User: The target is an alphaproteobacterial peptidase S24/S26A/S26B/S26C domain-containing protein.

Target sequence: MNMTIINLGQITAGFPSPAADHEHNRLDLLQKLVKKPASTFVFEVQGVSMIQAGIMPGAWLVVDRSITPRNGHTVVAVVNSEFTVKRFGYQDGHPALFSANKKYAPILFKEFDELEIWGVATYCINPLV

Starting nanobody, numbered sequentially like the target: QVQLVESGGGLVQPGGSLRLSCAASGFTLDFLVLSWVRQAPGEGFEWVSSISFSGKTKDGDSAKGRFTTSRDDAKNTLYLQMSNLQPEDTGVYYCATGNGRRLRSGISSWGQGTQVTVSS

Computed backbone of the complex, before any changes:
Amino acid sequence: MNMTIINLGQITAGFPSPAADHEHNRLDLLQKLVKKPASTFVFEVQGVSMIQAGIMPGAWLVVDRSITPRNGHTVVAVVNSEFTVKRFGYQDGHPALFSANKKYAPILFKEFDELEIWGVATYCINPLV
Amino acid sequence: QVQLVESGGGLVQPGGSLRLSCAASGFTLDFLVLSWVRQAPGEGFEWVSSISFSGKTKDGDSAKGRFTTSRDDAKNTLYLQMSNLQPEDTGVYYCATGNGRRLRSGISSWGQGTQVTVSS
Repeated sequence: MNMTIINLGQITAGFPSPAADHEHNRLDLLQKLVKKPASTFVFEVQGVSMIQAGIMPGAWLVVDRSITPRNGHTVVAVVNSEFTVKRFGYQDGHPALFSANKKYAPILFKEFDELEIWGVATYCINPLV
Repeated sequence: QVQLVESGGGLVQPGGSLRLSCAASGFTLDFLVLSWVRQAPGEGFEWVSSISFSGKTKDGDSAKGRFTTSRDDAKNTLYLQMSNLQPEDTGVYYCATGNGRRLRSGISSWGQGTQVTVSS
């Protein structure tokens, strides 16, 4: 099922920027968000550990399990048998999971530690109402 | 669909060699600890080897000196190079994530296996 939405172009302060030809600016939102449906999943975010990265409680994360995690990616990881949202990176040459909240210390991984990066988040859809 | 698929098994004579592959689809092997496990006919599962995310290995007694485990994260594939195979190595070989335990999401952490038969 395809769902298309009119893309009105860029918006500036106070006014929308209507497209001159709306037929050329239609957007299938699902095709934009979901490149590989077989490996793409959605999570609803709970908690505030990523709030300083702009991921609000109640947001939906679009997550692709086929993407190789790289330094700086937001990932869904499994920590203590629970899914959690973290920033993947390195500290002192070791893989690490960081929160976007200074309250939380990074999690470091040594050889043979179980680091499960379940998928890489590609979009965050924050509710504004 | 999330899967692990083993391949490369077959019939080989004693002293021979095989290279097994395990390809992941629907998820990446990056940063997982990966393992090879085998099951001889009528027996329980035997741990063969594990490989860390940086490529360091731990080998079981059956693998020491004869089998080499490696990974290619760019190809999303785990390998087992087996040499000097003996009839006792006959069995179904599985790749597994972690130590063969289920992932939290309920996704299978084991492949379907590939048969290795060593006979004269």

Expert: Every structure and binding effect discussed here is computed rather than measured.

User: Might the F31S mutant be expected to bind the target more poorly?

Expert: Yes, poorer binding is expected. Binder position 31, in CDR1, loses an aromatic ring, but neither version docks reliably, so contacts cannot explain the drop.

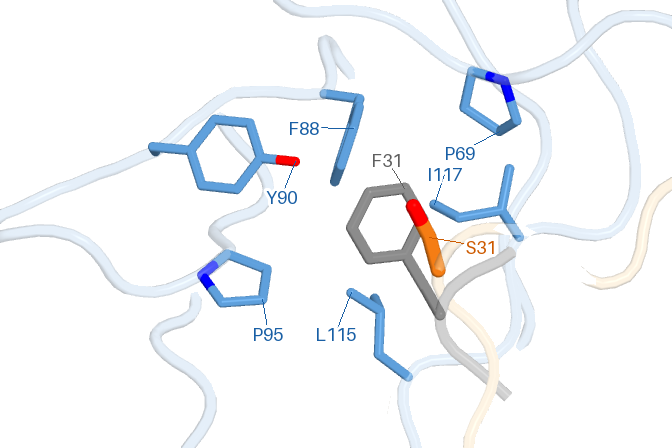
F31S near target Phe88, Tyr90 and Ile117, with the old side chain gray, the new one orange and target residues blue. Here and below, any dashes link polar atoms that lie close in one sampled model; the text goes by what most predictions agree on, which may be fewer bonds.

User: Characterise the effect of I51M/R104H on binding.

Expert: Neutral: predicted binding is essentially unaltered. Met51 in CDR2 only grazes target Phe112, and His104 in CDR3 finds no lasting partner.

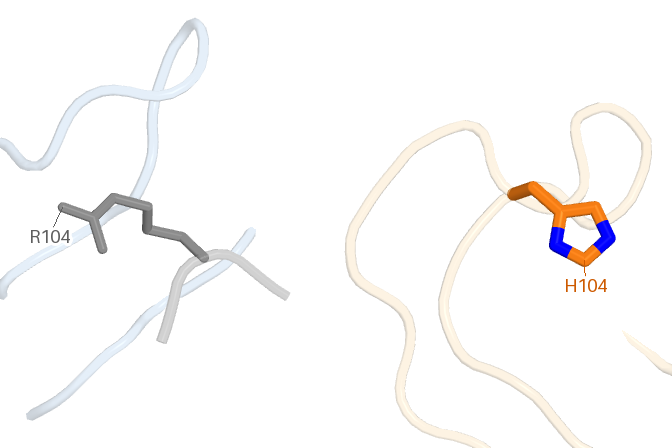
R104H, with the old binder overlaid on the new pose and no target residue close enough to draw.

User: I'm deciding whether to order V33H. Does it bind better or worse than the baseline?

Expert: Worse; predicted binding drops. A larger, polar ring replaces a small hydrophobic side chain in CDR1, but with no dependable pose the cause is unclear.

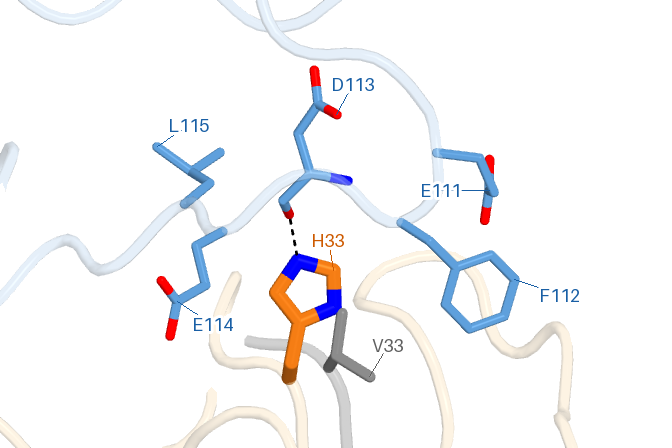
V33H beside target residues Glu111 to Leu115.

User: Were the binder to carry D30G, how would it fare?

Expert: Likely on par with the baseline. CDR1 sheds a negative charge, and Gly30 makes no consistent contact with the target.

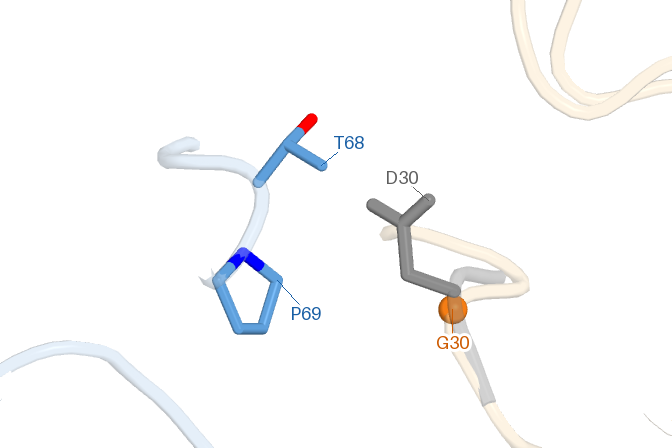
D30G near target Thr68 and Pro69.

User: What consequence does S54G have for binding?

Expert: Essentially none is predicted. CDR2 loses a hydroxyl, and the binder's placement remains uncertain.

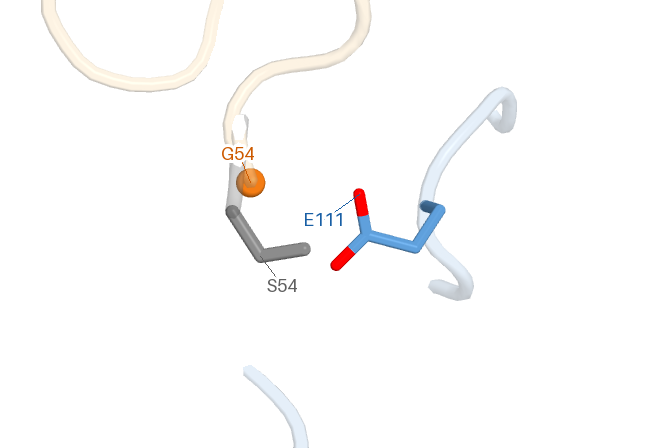
S54G near target Glu111.

User: Might I51Y be expected to bind more poorly?

Expert: Yes, it should bind less well. Flexible methionine was tolerated here alongside R104H, so a bulky ring may fit CDR2 badly, though no reliable pose supports that inference.

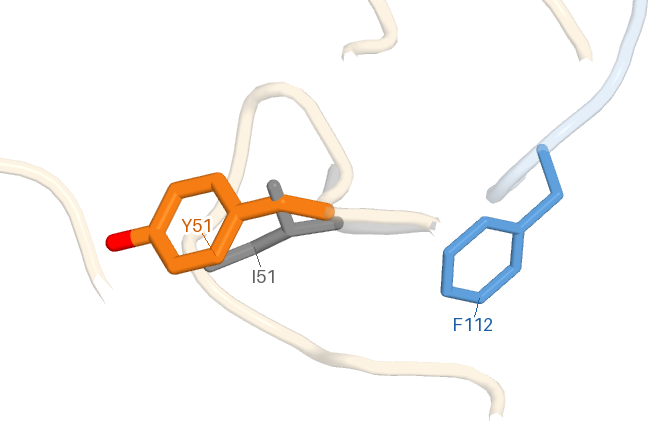
I51Y near target Phe112, with the old binder overlaid on the new pose.

User: Characterise the effect of S52D.

Expert: Neutral: modelled binding stays about level. Asp52 in CDR2 rests against target Glu111 and Phe112, but repulsion from Glu111 may offset that packing.

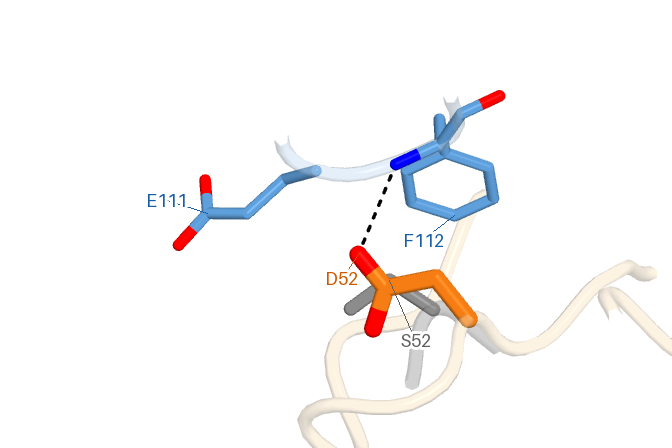
S52D beside target Glu111 and Phe112.

User: I'm considering ordering V33E/L103A. Is it better or worse than the baseline?

Expert: Worse, by prediction. CDR1 gains a charge and CDR3 loses hydrophobic bulk. Docking remains unresolved, and neither replacement can be singled out.

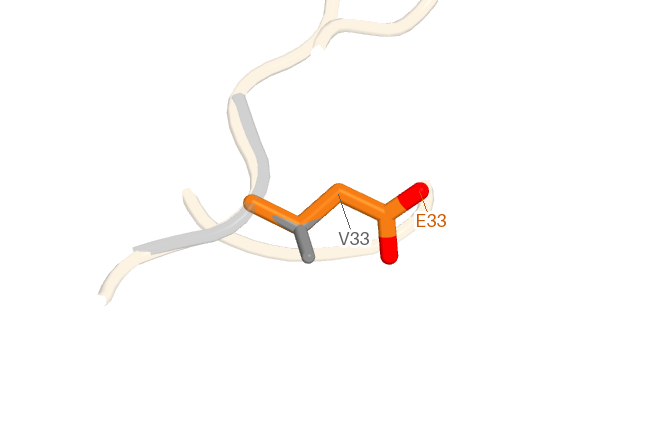
V33E, with the old binder overlaid on the new pose and no target residue close enough to draw.

User: How would a binder carrying F31G/I107T fare?

Expert: Likely much like the baseline. Gly31 brushes target Tyr90 and Pro95, while Thr107 in CDR3 skims target Thr68. These faint contacts don't explain why removing the ring is tolerated here, unlike in F31S.

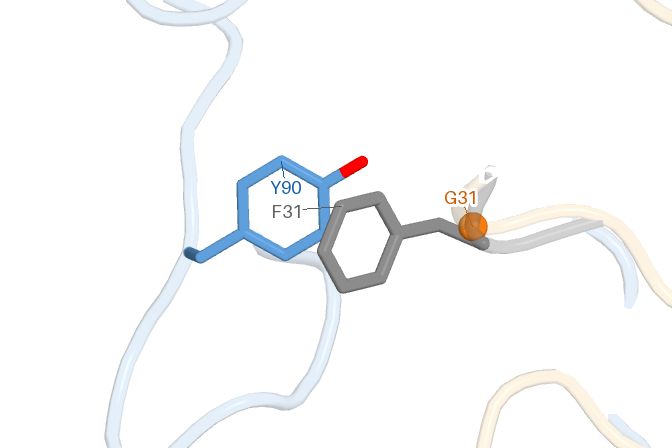
F31G near target Tyr90, with the old binder overlaid on the new pose.

User: What does R104T do to binding?

Expert: Predicted binding is about unchanged. Thr104, like histidine before it, has no stable target contact. The baseline is still the starting nanobody.

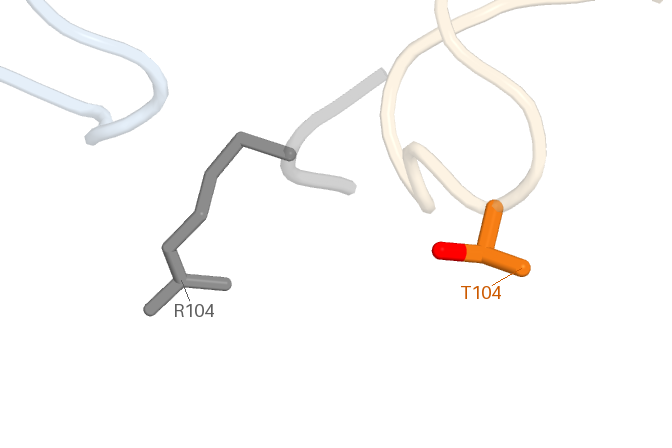
R104T, with the old binder overlaid on the new pose and no target residue close enough to draw.

User: Might I107F be expected to bind more poorly?

Expert: No; it should bind better. Where the isoleucine version had no settled pose, Phe107 lies against target Val78, Ser81 and Phe83. Its broad ring plausibly anchors CDR3 on this largely hydrophobic patch. This mutant becomes the baseline.

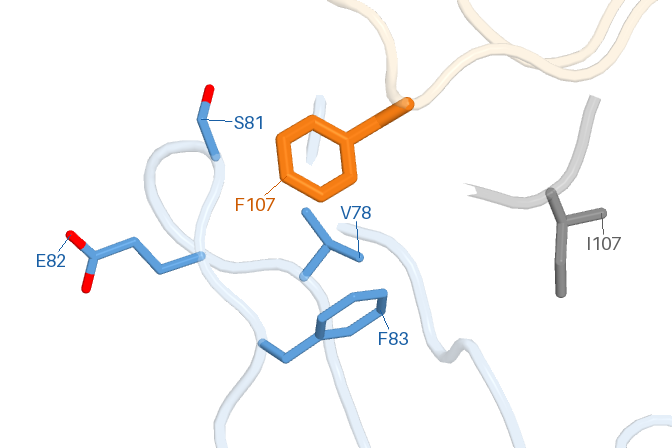
I107F beside target Val78, Ser81, Glu82 and Phe83, with the old binder overlaid on the new pose.

User: Characterise the effect of G26Y/L32K.

Expert: Strongly favourable: predicted binding improves greatly. In CDR1, Gly26 only skimmed target Ser39, Arg65 and Ser66, whereas Tyr26 packs against target Ala38. Lys32 keeps leucine's contact with target Glu116 and adds a hydrogen bond to the backbone of target Ile117, despite the like charge of target Arg65 nearby.

Elsewhere, binder Arg102 gains a salt bridge with target Glu114, and binder Val2 leaves target Phe41. Added packing and hydrogen bonding may both help, but the replacements cannot be credited separately. Both join the baseline.

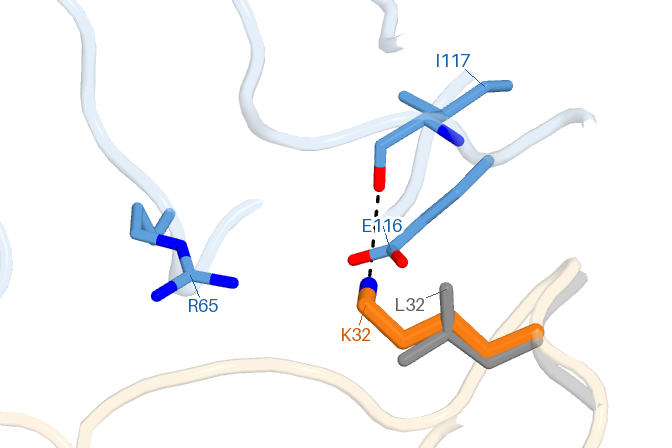
L32K among target Arg65, Glu116 and Ile117.

User: Before I order Y26W/F53I, does it bind better or worse than the baseline?

Expert: Far worse; predicted binding falls sharply. Trp26 meets target Ala38 as tyrosine did. In CDR2, Phe53 spanned target Pro95, Phe109 and Glu111, whereas Ile53 reaches only Phe109. That lost coverage is a plausible cause, although tryptophan may contribute.

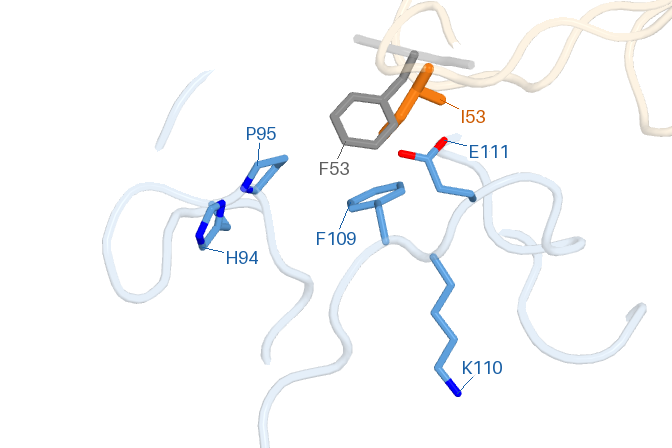
F53I near target Pro95, Phe109 and Glu111.

User: Were the binder to carry F53L alone, how would it fare?

Expert: Likely worse than the baseline. Leu53 also keeps only target Phe109, and binder Phe31 loses its own contact with that residue. Hydrophobicity alone seems insufficient: the flat ring probably supplies reach and supports neighbouring packing. Phe53 stays.

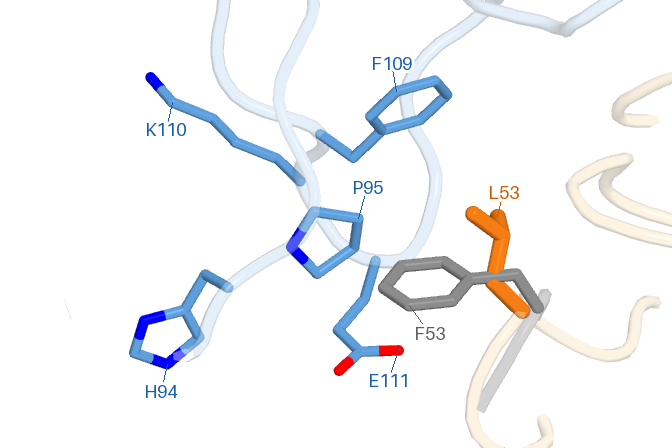
F53L near target Pro95, Phe109 and Glu111.

User: What consequence does T28V have?

Expert: Binding is predicted to strengthen. Val28 in CDR1 preserves threonine's backbone-to-backbone hydrogen bond with target Arg65 and adds packing against target Ser66 and Ile67. Binder Phe31 gains a backbone hydrogen bond with target Ile117, while binder Asp30 loses its bond to target Thr68. Exchanging a hydroxyl for a methyl may seat the loop more snugly. The baseline now includes T28V.

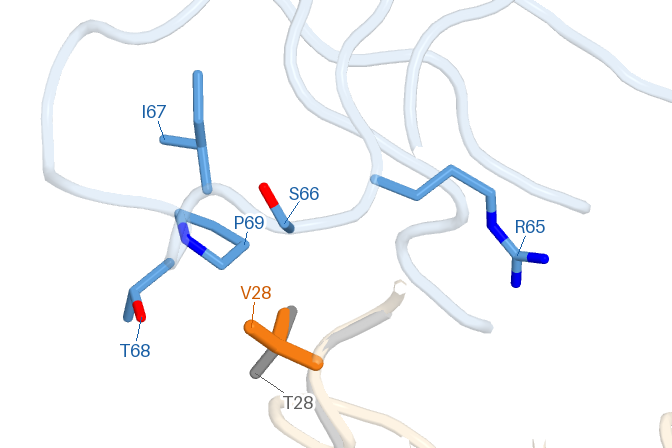
T28V beside target residues Arg65 to Pro69.

User: Might F27L be expected to bind more poorly?

Expert: Yes, weaker binding is expected. Leu27 in CDR1 still lies against target Arg65, and binder Tyr26 even gains contact with target Ser39, so the contacts don't explain the decline. An aromatic face may suit arginine better. Phe27 stays.

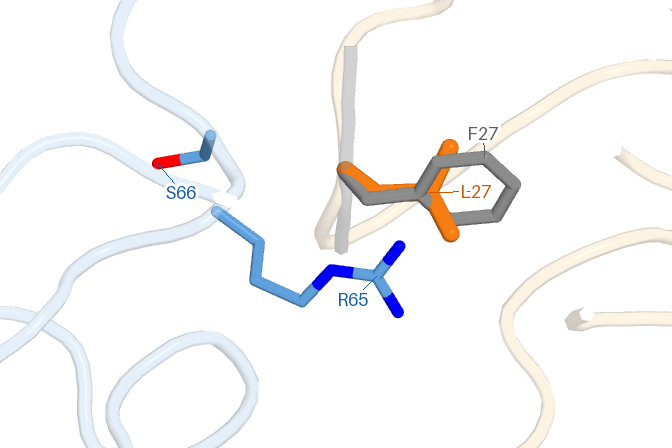
F27L near target Arg65 and Ser66.

User: Which design comes out best overall?

Expert: The one carrying G26Y/T28V/L32K/I107F, which has a confidently modelled interface and is predicted to bind far better than the start.

Its sequence: QVQLVESGGGLVQPGGSLRLSCAASYFVLDFKVLSWVRQAPGEGFEWVSSISFSGKTKDGDSAKGRFTTSRDDAKNTLYLQMSNLQPEDTGVYYCATGNGRRLRSGFSSWGQGTQVTVSS

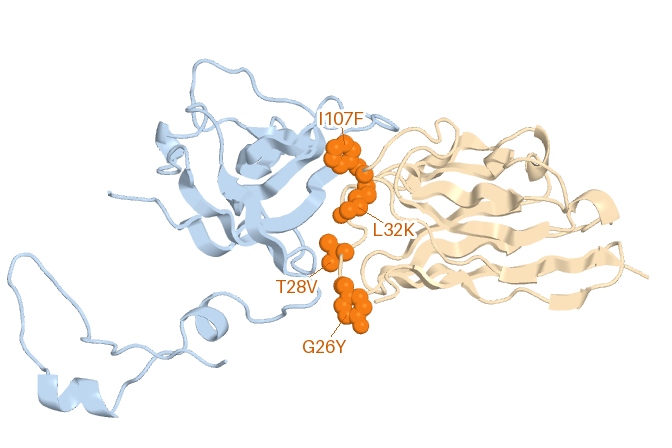
The final complex, with the target pale blue, the binder pale orange and side chains differing from the start as orange spheres.

User: What does this target want from a binder?

Expert: The predictions favour aromatic packing reinforced by backbone hydrogen bonds. In CDR1, they favour Phe27 against target Arg65 and a compact, nonpolar Val28 against target Ser66 and Ile67. Binder Phe31 nestles among target Pro69, Phe88, Pro95, Phe109 and Ile117. Tyr26 and Lys32 are supported as a pair, the ring meeting target Ala38 and the lysine reaching target Glu116 and the Ile117 backbone.

In CDR2, the predictions favour Phe53 across target Pro95 and Phe109 to Glu111. The small hydroxyl side chains of binder Ser52 and Ser54 hydrogen-bond to target Glu111, while binder Val33, Ser50, Lys56 and Lys58 gather around target Phe112. In CDR3, they favour a ring at 107 against target Val78, Ser81 and Phe83.

They argue against leucine at binder positions 27 or 53, and against the Y26W/F53I pair. Serine at 31, histidine at 33, tyrosine at 51 and V33E/L103A are also disfavoured, though only in the starting background, where the pose is uncertain.